Designing a nanobody against a Kutzneria monooxygenase

The target is an antibiotic biosynthesis monooxygenase from Kutzneria: MIVVVAEILIHTGRQELFVAACRRNFEYVLKVPGCRSLRLVRGITDPACFRIVAEWENLESLTEGFFRSEEFARWREDVSDYYVDLPVVEWTVCVE

The starting nanobody, numbered sequentially rather than by an antibody scheme, is: QVQLVETGGGLVQPGGSLRLSCAASGFNFSSALMGWARQVPGKGLEWVSYILLGDDTVYQDSVKGRFTISRDNAKSTVYLQMNSLKPEDTAVYYCATATLNWFVGLKWTSWGQGTQVTVSS

This is the structural model for those sequences.
Amino acid sequence: MIVVVAEILIHTGRQELFVAACRRNFEYVLKVPGCRSLRLVRGITDPACFRIVAEWENLESLTEGFFRSEEFARWREDVSDYYVDLPVVEWTVCVE
Amino acid sequence: QVQLVETGGGLVQPGGSLRLSCAASGFNFSSALMGWARQVPGKGLEWVSYILLGDDTVYQDSVKGRFTISRDNAKSTVYLQMNSLKPEDTAVYYCATATLNWFVGLKWTSWGQGTQVTVSS
């Protein structure tokens, strides 16, 4: 199980559109084999800062599966205009 | 300055084994995706295997069960154990590192000089 944490800074005038784009895409990404969960969370202290927390079964399902999929291509197209800088992404493992 | 140095290539008979090593420096090795690619004569460059953490590994189908990738973070070294070698495994093998980003995908960013592996009787 790989847990992906992305930190995304969204310009004030685009935050609601970004949320809508995430909700729309999460429907499709959740159906990709190996995707176990997706959540979008928003900072209370800094509401311009969002995080995506996703669980993938293994590295292969993410890299050879999702990154090669139409769902990934659609995701990139839909969200690329909203963030200021390329989101910071951290790759983690469950310690349980 | 990122530096990747491969060793361990050579000539081996079919069915034999080789262990490749790649010594890395100039970046945070323990958090990096590391891998191996190969340039097969008459074909383009193809990825062989990559590793993120000790048990997060991916293998090309043609090498599954024969090749094993591993890493030693204390030595900043990634390994490729190649067993049951076949003539079609003949190639220059390159060590590489990549970035992995949900918004970009997997992108190979730095490469070593390569080491020749020749499987011939």

All structures and binding changes here are computed predictions that no measurement has confirmed.

The binder's CDR3 sets W102 and F103 among hydrophobic residues from the target's strands and helices. Its CDR2 lies against a target helix, where binder Y50 hydrogen bonds to T63 and E64. Framework K64 forms a salt bridge with target E60. Each design below mutates the binder and is compared with the best design so far.

Q: Binder D56 in CDR2 packs on target I2 and L59, while F103 nestles among A6, I8, W75 and their neighbours. Can I order D56N + F103Y without worrying about losing binding?

A: Yes, predicted binding improves, and both mutations carry forward. N56 keeps target L59, while Y103 shifts toward R76 and L86. Removing a charge beside hydrophobic residues may help, though neither mutation is tested alone.

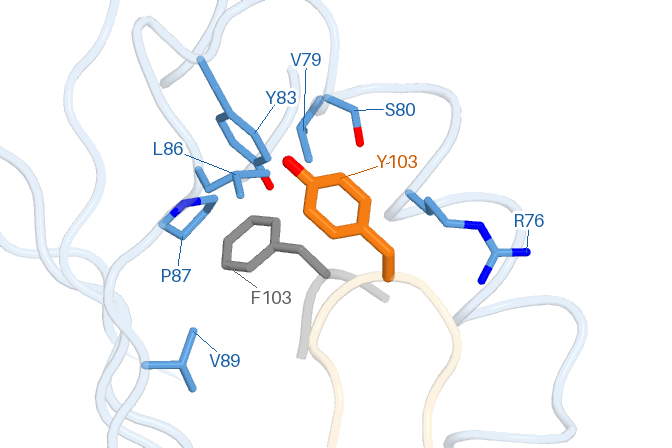
F103Y is shown near target R76, Y83 and L86, with the old side chain gray, the new one orange and target residues blue. Throughout, dashed lines are the polar contacts of just the one model drawn; the text counts only contacts that most of the models share.

Q: Binder L53 rests on target V93, Y103 on R76, Y83, L86 and P87, and L106 grazes E64 and F67. Weaker or stronger: the binder with L53K + Y103F + L106N?

A: Weaker, by prediction. F103 regains its pocket and N106 meets target T63 and F67, but K53 hardly reaches V93. Trading leucines for polar residues may cost more than the pocket returns.

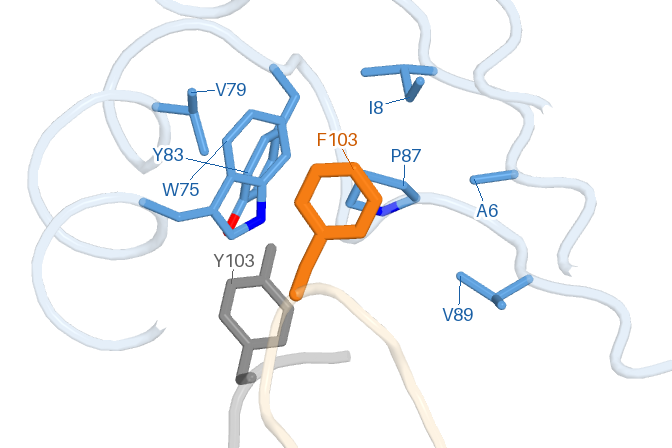
Y103F is shown with target A6, I8 and W75.

Q: Binder Y50 hydrogen bonds to target T63 and E64, L52 packs on L59, N101 brushes F72 and W91, and L106 brushes E64 and F67. Does Y50N + L52K + N101R + L106V damage binding?

A: It does; predicted binding suffers badly, and no reliable pose emerges. Losing the tyrosine and placing lysine beside hydrophobic target L59 are plausible causes.

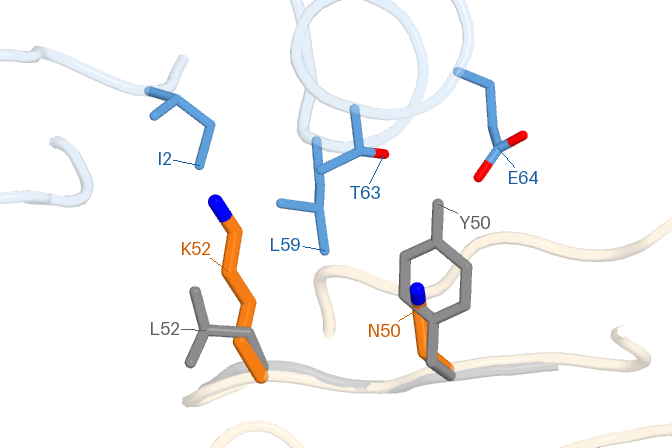
Y50N + L52K is laid onto the earlier pose beside target L59, T63 and E64.

Q: Binder G54 and A98 make no lasting contact. W102 packs on target A6, I52, W75 and V89 and hydrogen bonds to Y83, which Y103 also touches. Against the best design so far, is G54E + A98G + W102F + Y103F tighter or looser?

A: Tighter in the model, so all four carry forward. F102 settles among target V4, W56, L62, F66, W75 and V89, F103 refills its pocket, and N101 regains a hydrogen bond to P87's backbone. E54 and G98 stay clear. Paired phenylalanines probably suit this hydrophobic hollow, although the credit cannot be divided.

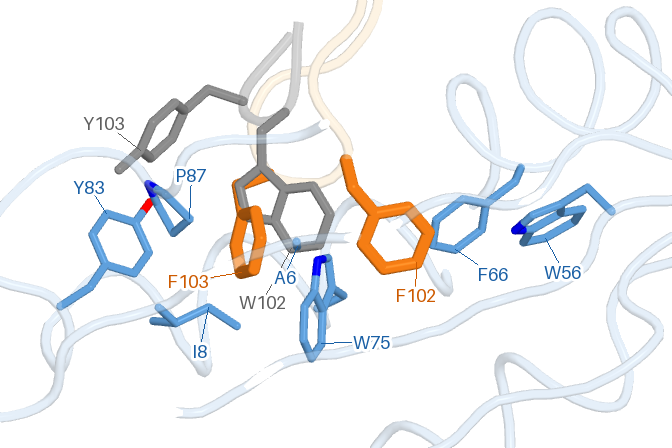
W102F + Y103F is shown with target I8, W56, F66 and W75.

Q: Binder V104 packs on target L86, while D55, T57 and K107 have no steady partner. Can I order D55E + T57A + V104T + K107E without losing binding?

A: Yes, binding is expected to hold steady, though the design is not adopted. T104 only skims target F72, R76 and L86, and the others remain clear, suggesting these positions tolerate modest change.

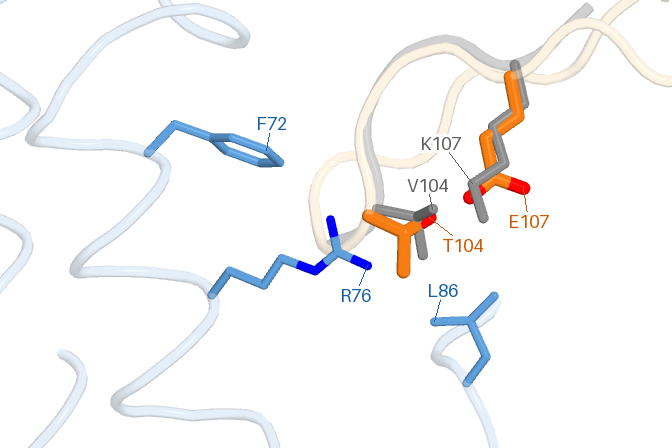
V104T + K107E is shown near target F72, R76 and L86.

Q: Binder Y50 holds the target's T63 helix, L100 lies on W91, and F102 and F103 fill the hollow around W75. Weaker or stronger with Y50I + L100M + F102W + F103L?

A: Much weaker, as predicted. M100 adds target L59 and F67, and W102 shifts toward A6 and I52. However, I50 cannot make the tyrosine's hydrogen bonds and L103 leaves the pocket for L86, which probably outweighs any gain.

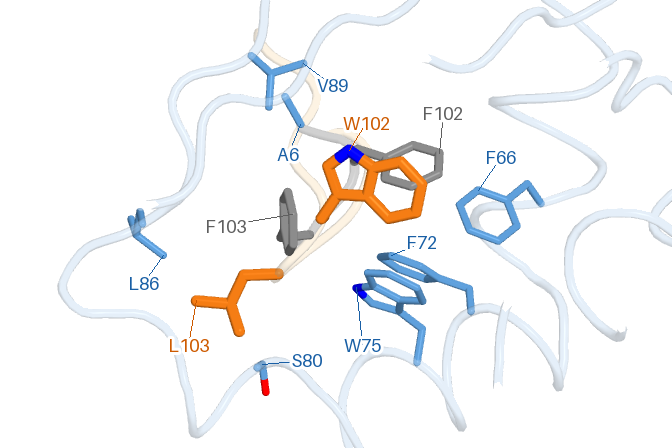
F102W + F103L is shown with target A6, F66, W75 and L86.

Q: Binder N101 packs on target L86 and V89 and hydrogen bonds to P87's backbone, while L106 packs on T63. Does N101T + L106V harm binding?

A: It does; modelled binding falls sharply. T101 loses those partners, V106 scarcely reaches target T63, and binder D61 comes near the like-charged target E60. The branched replacements may be too short to hold CDR3 in place.

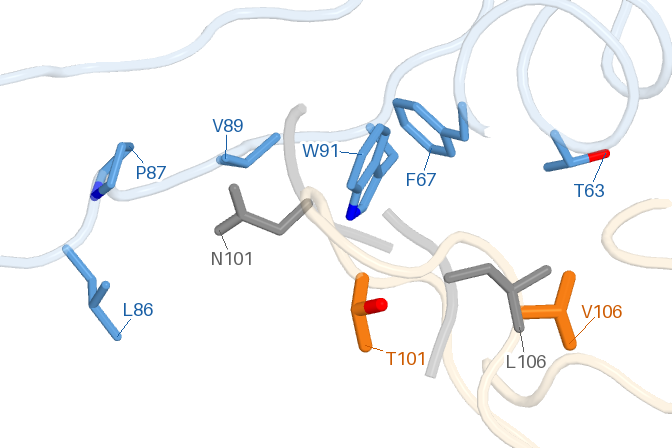
N101T + L106V is shown with target T63, L86, P87 and V89.

Q: Binder Y50 bonds to target T63 and E64, N56 packs on I2 and L59, and N101 bonds to P87. Is Y50F + N56E + N101S tighter or looser than the best design so far?

A: Far looser by prediction, with no trustworthy pose. Removing the tyrosine's hydroxyl and the asparagine's amide could loosen both loops, while E56 returns a charge to a hydrophobic spot.

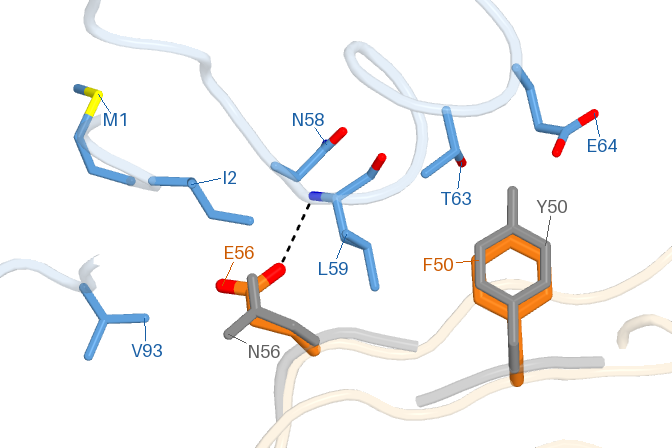
N56E + Y50F is shown near target I2, L59, T63 and E64.

Q: Binder Y50 grips the target's T63 helix, L100 touches W91, F103 sits against I8 and W75, and V104 touches L86. Can I safely order Y50L + L100F + F103V + V104L?

A: No, predicted binding drops steeply, and the model cannot place the binder with confidence. Leucine lacks Y50's hydroxyl, and valine is probably too small for F103's pocket.

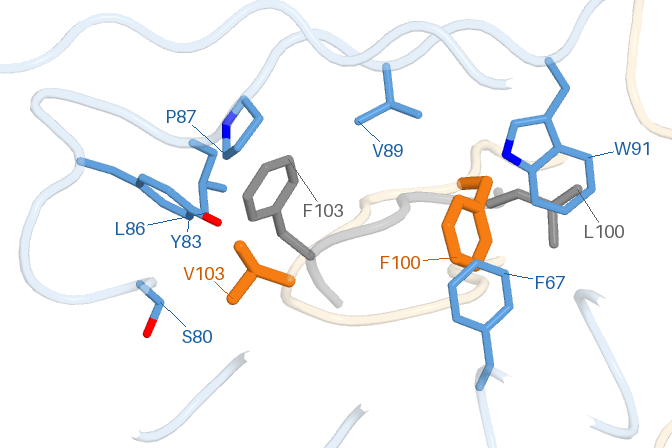
F103V + L100F is shown near target Y83, V89 and W91.

Q: Binder L53 and D55 now lack steady contacts, and L106 packs on target T63. Weaker or stronger with L53N + D55E + L106M?

A: Stronger in the prediction, and all three carry forward. M106 still packs on target T63, while N53 and E55 stay clear. Flexible methionine may fit better, but the contacts do not explain the gain.

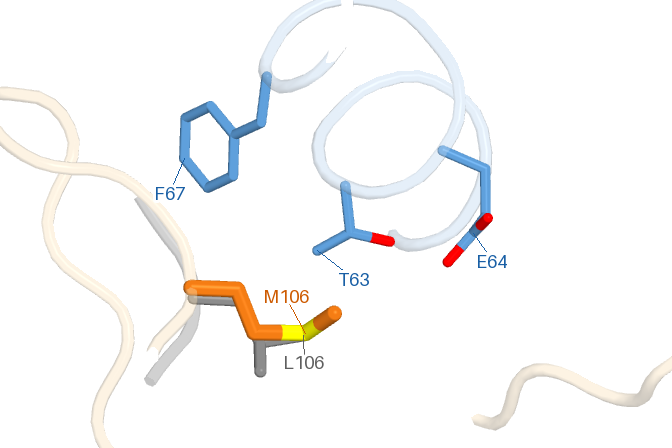
L106M is shown with target T63, E64 and F67.

Q: Binder Y50 bonds to target T63 and E64, L52 now packs on W91, and N101 bonds to P87. Does Y50Q + L52V + N101I damage binding?

A: It does; computed binding suffers heavily, leaving no dependable pose. Glutamine is polar but lacks a ring for packing, and isoleucine's side chain cannot hydrogen bond, so both loops may lose their hold.

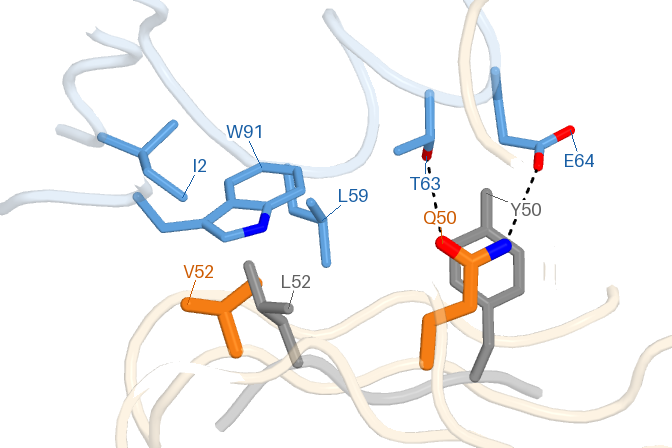
Y50Q + L52V is shown near target L59, T63 and W91.

Q: Binder N56 touches target L59, and F102 packs among V4, W56, L62 and F66, its backbone bonded to W75. Is N56I + F102W tighter or looser than the best design so far?

A: Much looser, the model predicts. I56 adds target I2, and W102 reaches L38 and A54 but loses L62, V89 and the backbone bond. The larger ring may fit less well, though I56 could share the blame.

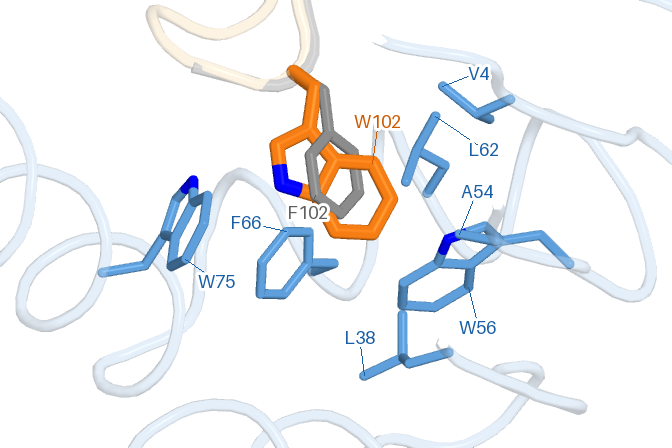
F102W is shown with target L38, A54, W56 and W75.

Q: Binder Y50 packs on target L59 and T63 and bonds to T63 and E64, while T57 has no regular contact. Can I order Y50F + T57S without losing binding?

A: No, predicted binding drops. F50 keeps the packing but loses the hydrogen bonds, and S57 only grazes target L59. The missing hydroxyl is the likeliest cause.

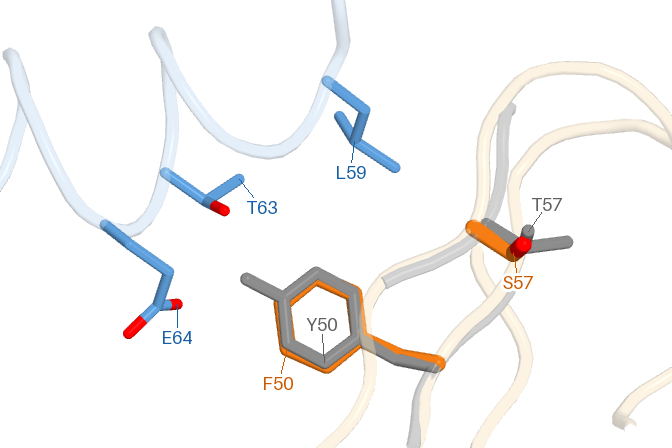
Y50F + T57S is shown with target L59, T63 and E64.

Q: Binder V104 now only brushes target F72, R76 and L86, and G105 brushes F67 and F72. Weaker or stronger with V104L + G105L?

A: Far weaker, by prediction. L105 packs on target F67 and F72, but L104 finds no partner and N101 loses L86, P87 and V89. Added bulk, or the loss of glycine's flexibility, probably reshapes CDR3.

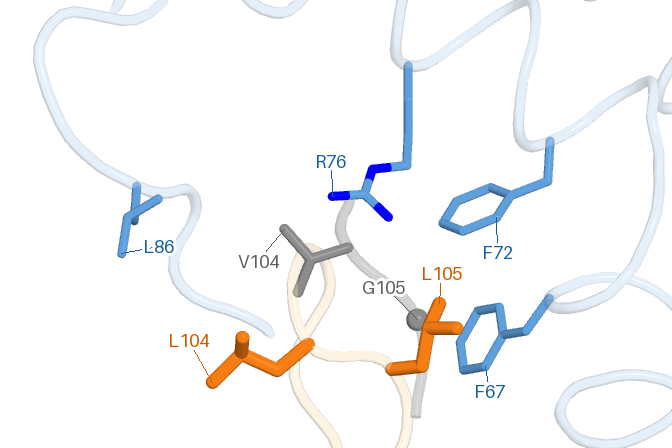
G105L + V104L is shown near target F67, F72 and L86.

Q: Binder L52 packs on target W91, and V58 on L59 and E60. Does L52F + V58I hurt binding?

A: It does; predicted binding suffers greatly. F52 adds target L59 and I58 adds E64, yet Y50 loses L59. The larger neighbours may crowd the tyrosine.

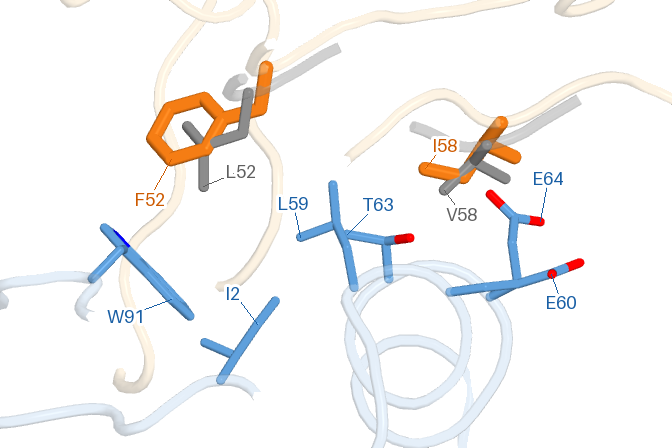
V58I + L52F is shown with target L59, E60, E64 and W91.

Q: Binder Y50 bonds to target T63 and E64, L52 touches W91, and F102 and F103 flank W75. Is Y50D + L52Y + F102P + F103W tighter or looser than the best design so far?

A: Far looser in the model, with no credible pose. Aspartate may repel target E64, proline removes a buried aromatic ring, and tryptophan may overfill F103's pocket.

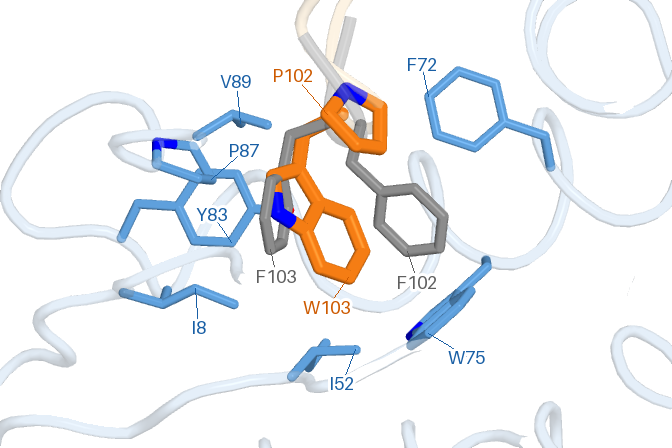
F103W + F102P is shown near target I8, W75 and Y83.

The best design overall carries L53N + G54E + D55E + D56N + A98G + W102F + L106M. Its modelled interface is confident, and it is predicted to bind far better than the start: QVQLVETGGGLVQPGGSLRLSCAASGFNFSSALMGWARQVPGKGLEWVSYILNEENTVYQDSVKGRFTISRDNAKSTVYLQMNSLKPEDTAVYYCATGTLNFFVGMKWTSWGQGTQVTVSS

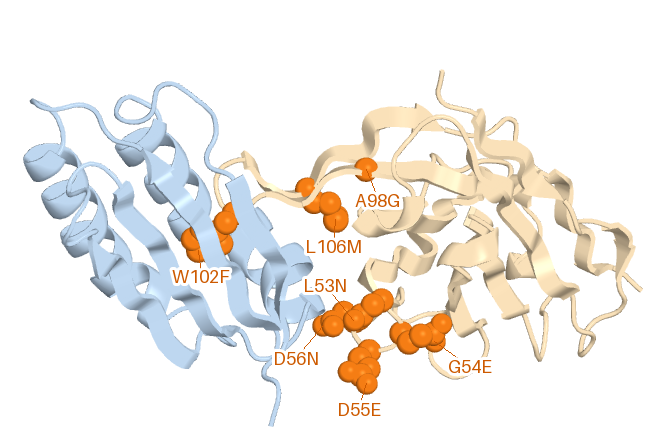
The final complex shows the target pale blue, the binder pale orange and side chains differing from the start as orange spheres.

The predictions favor phenylalanines at binder positions 102 and 103, filling the hydrophobic hollow around target W75. They favor tyrosine at 50, whose ring packs on target L59 and T63 while it hydrogen bonds to T63 and E64, and asparagine at 101, bonding to P87's backbone. Around these, binder L52 and L100 cover target W91, N56 and V58 rest on L59, M106 meets T63, and K64 pairs with E60. Binder positions 53 to 55 accept polar residues.

Because the mutations come in groups, each preference is an inference. The predictions argue against replacing binder Y50 or N101, putting an aliphatic residue at 103, or adding bulk at 52, 58, 102 or 105, where new contacts come with the loss of existing ones.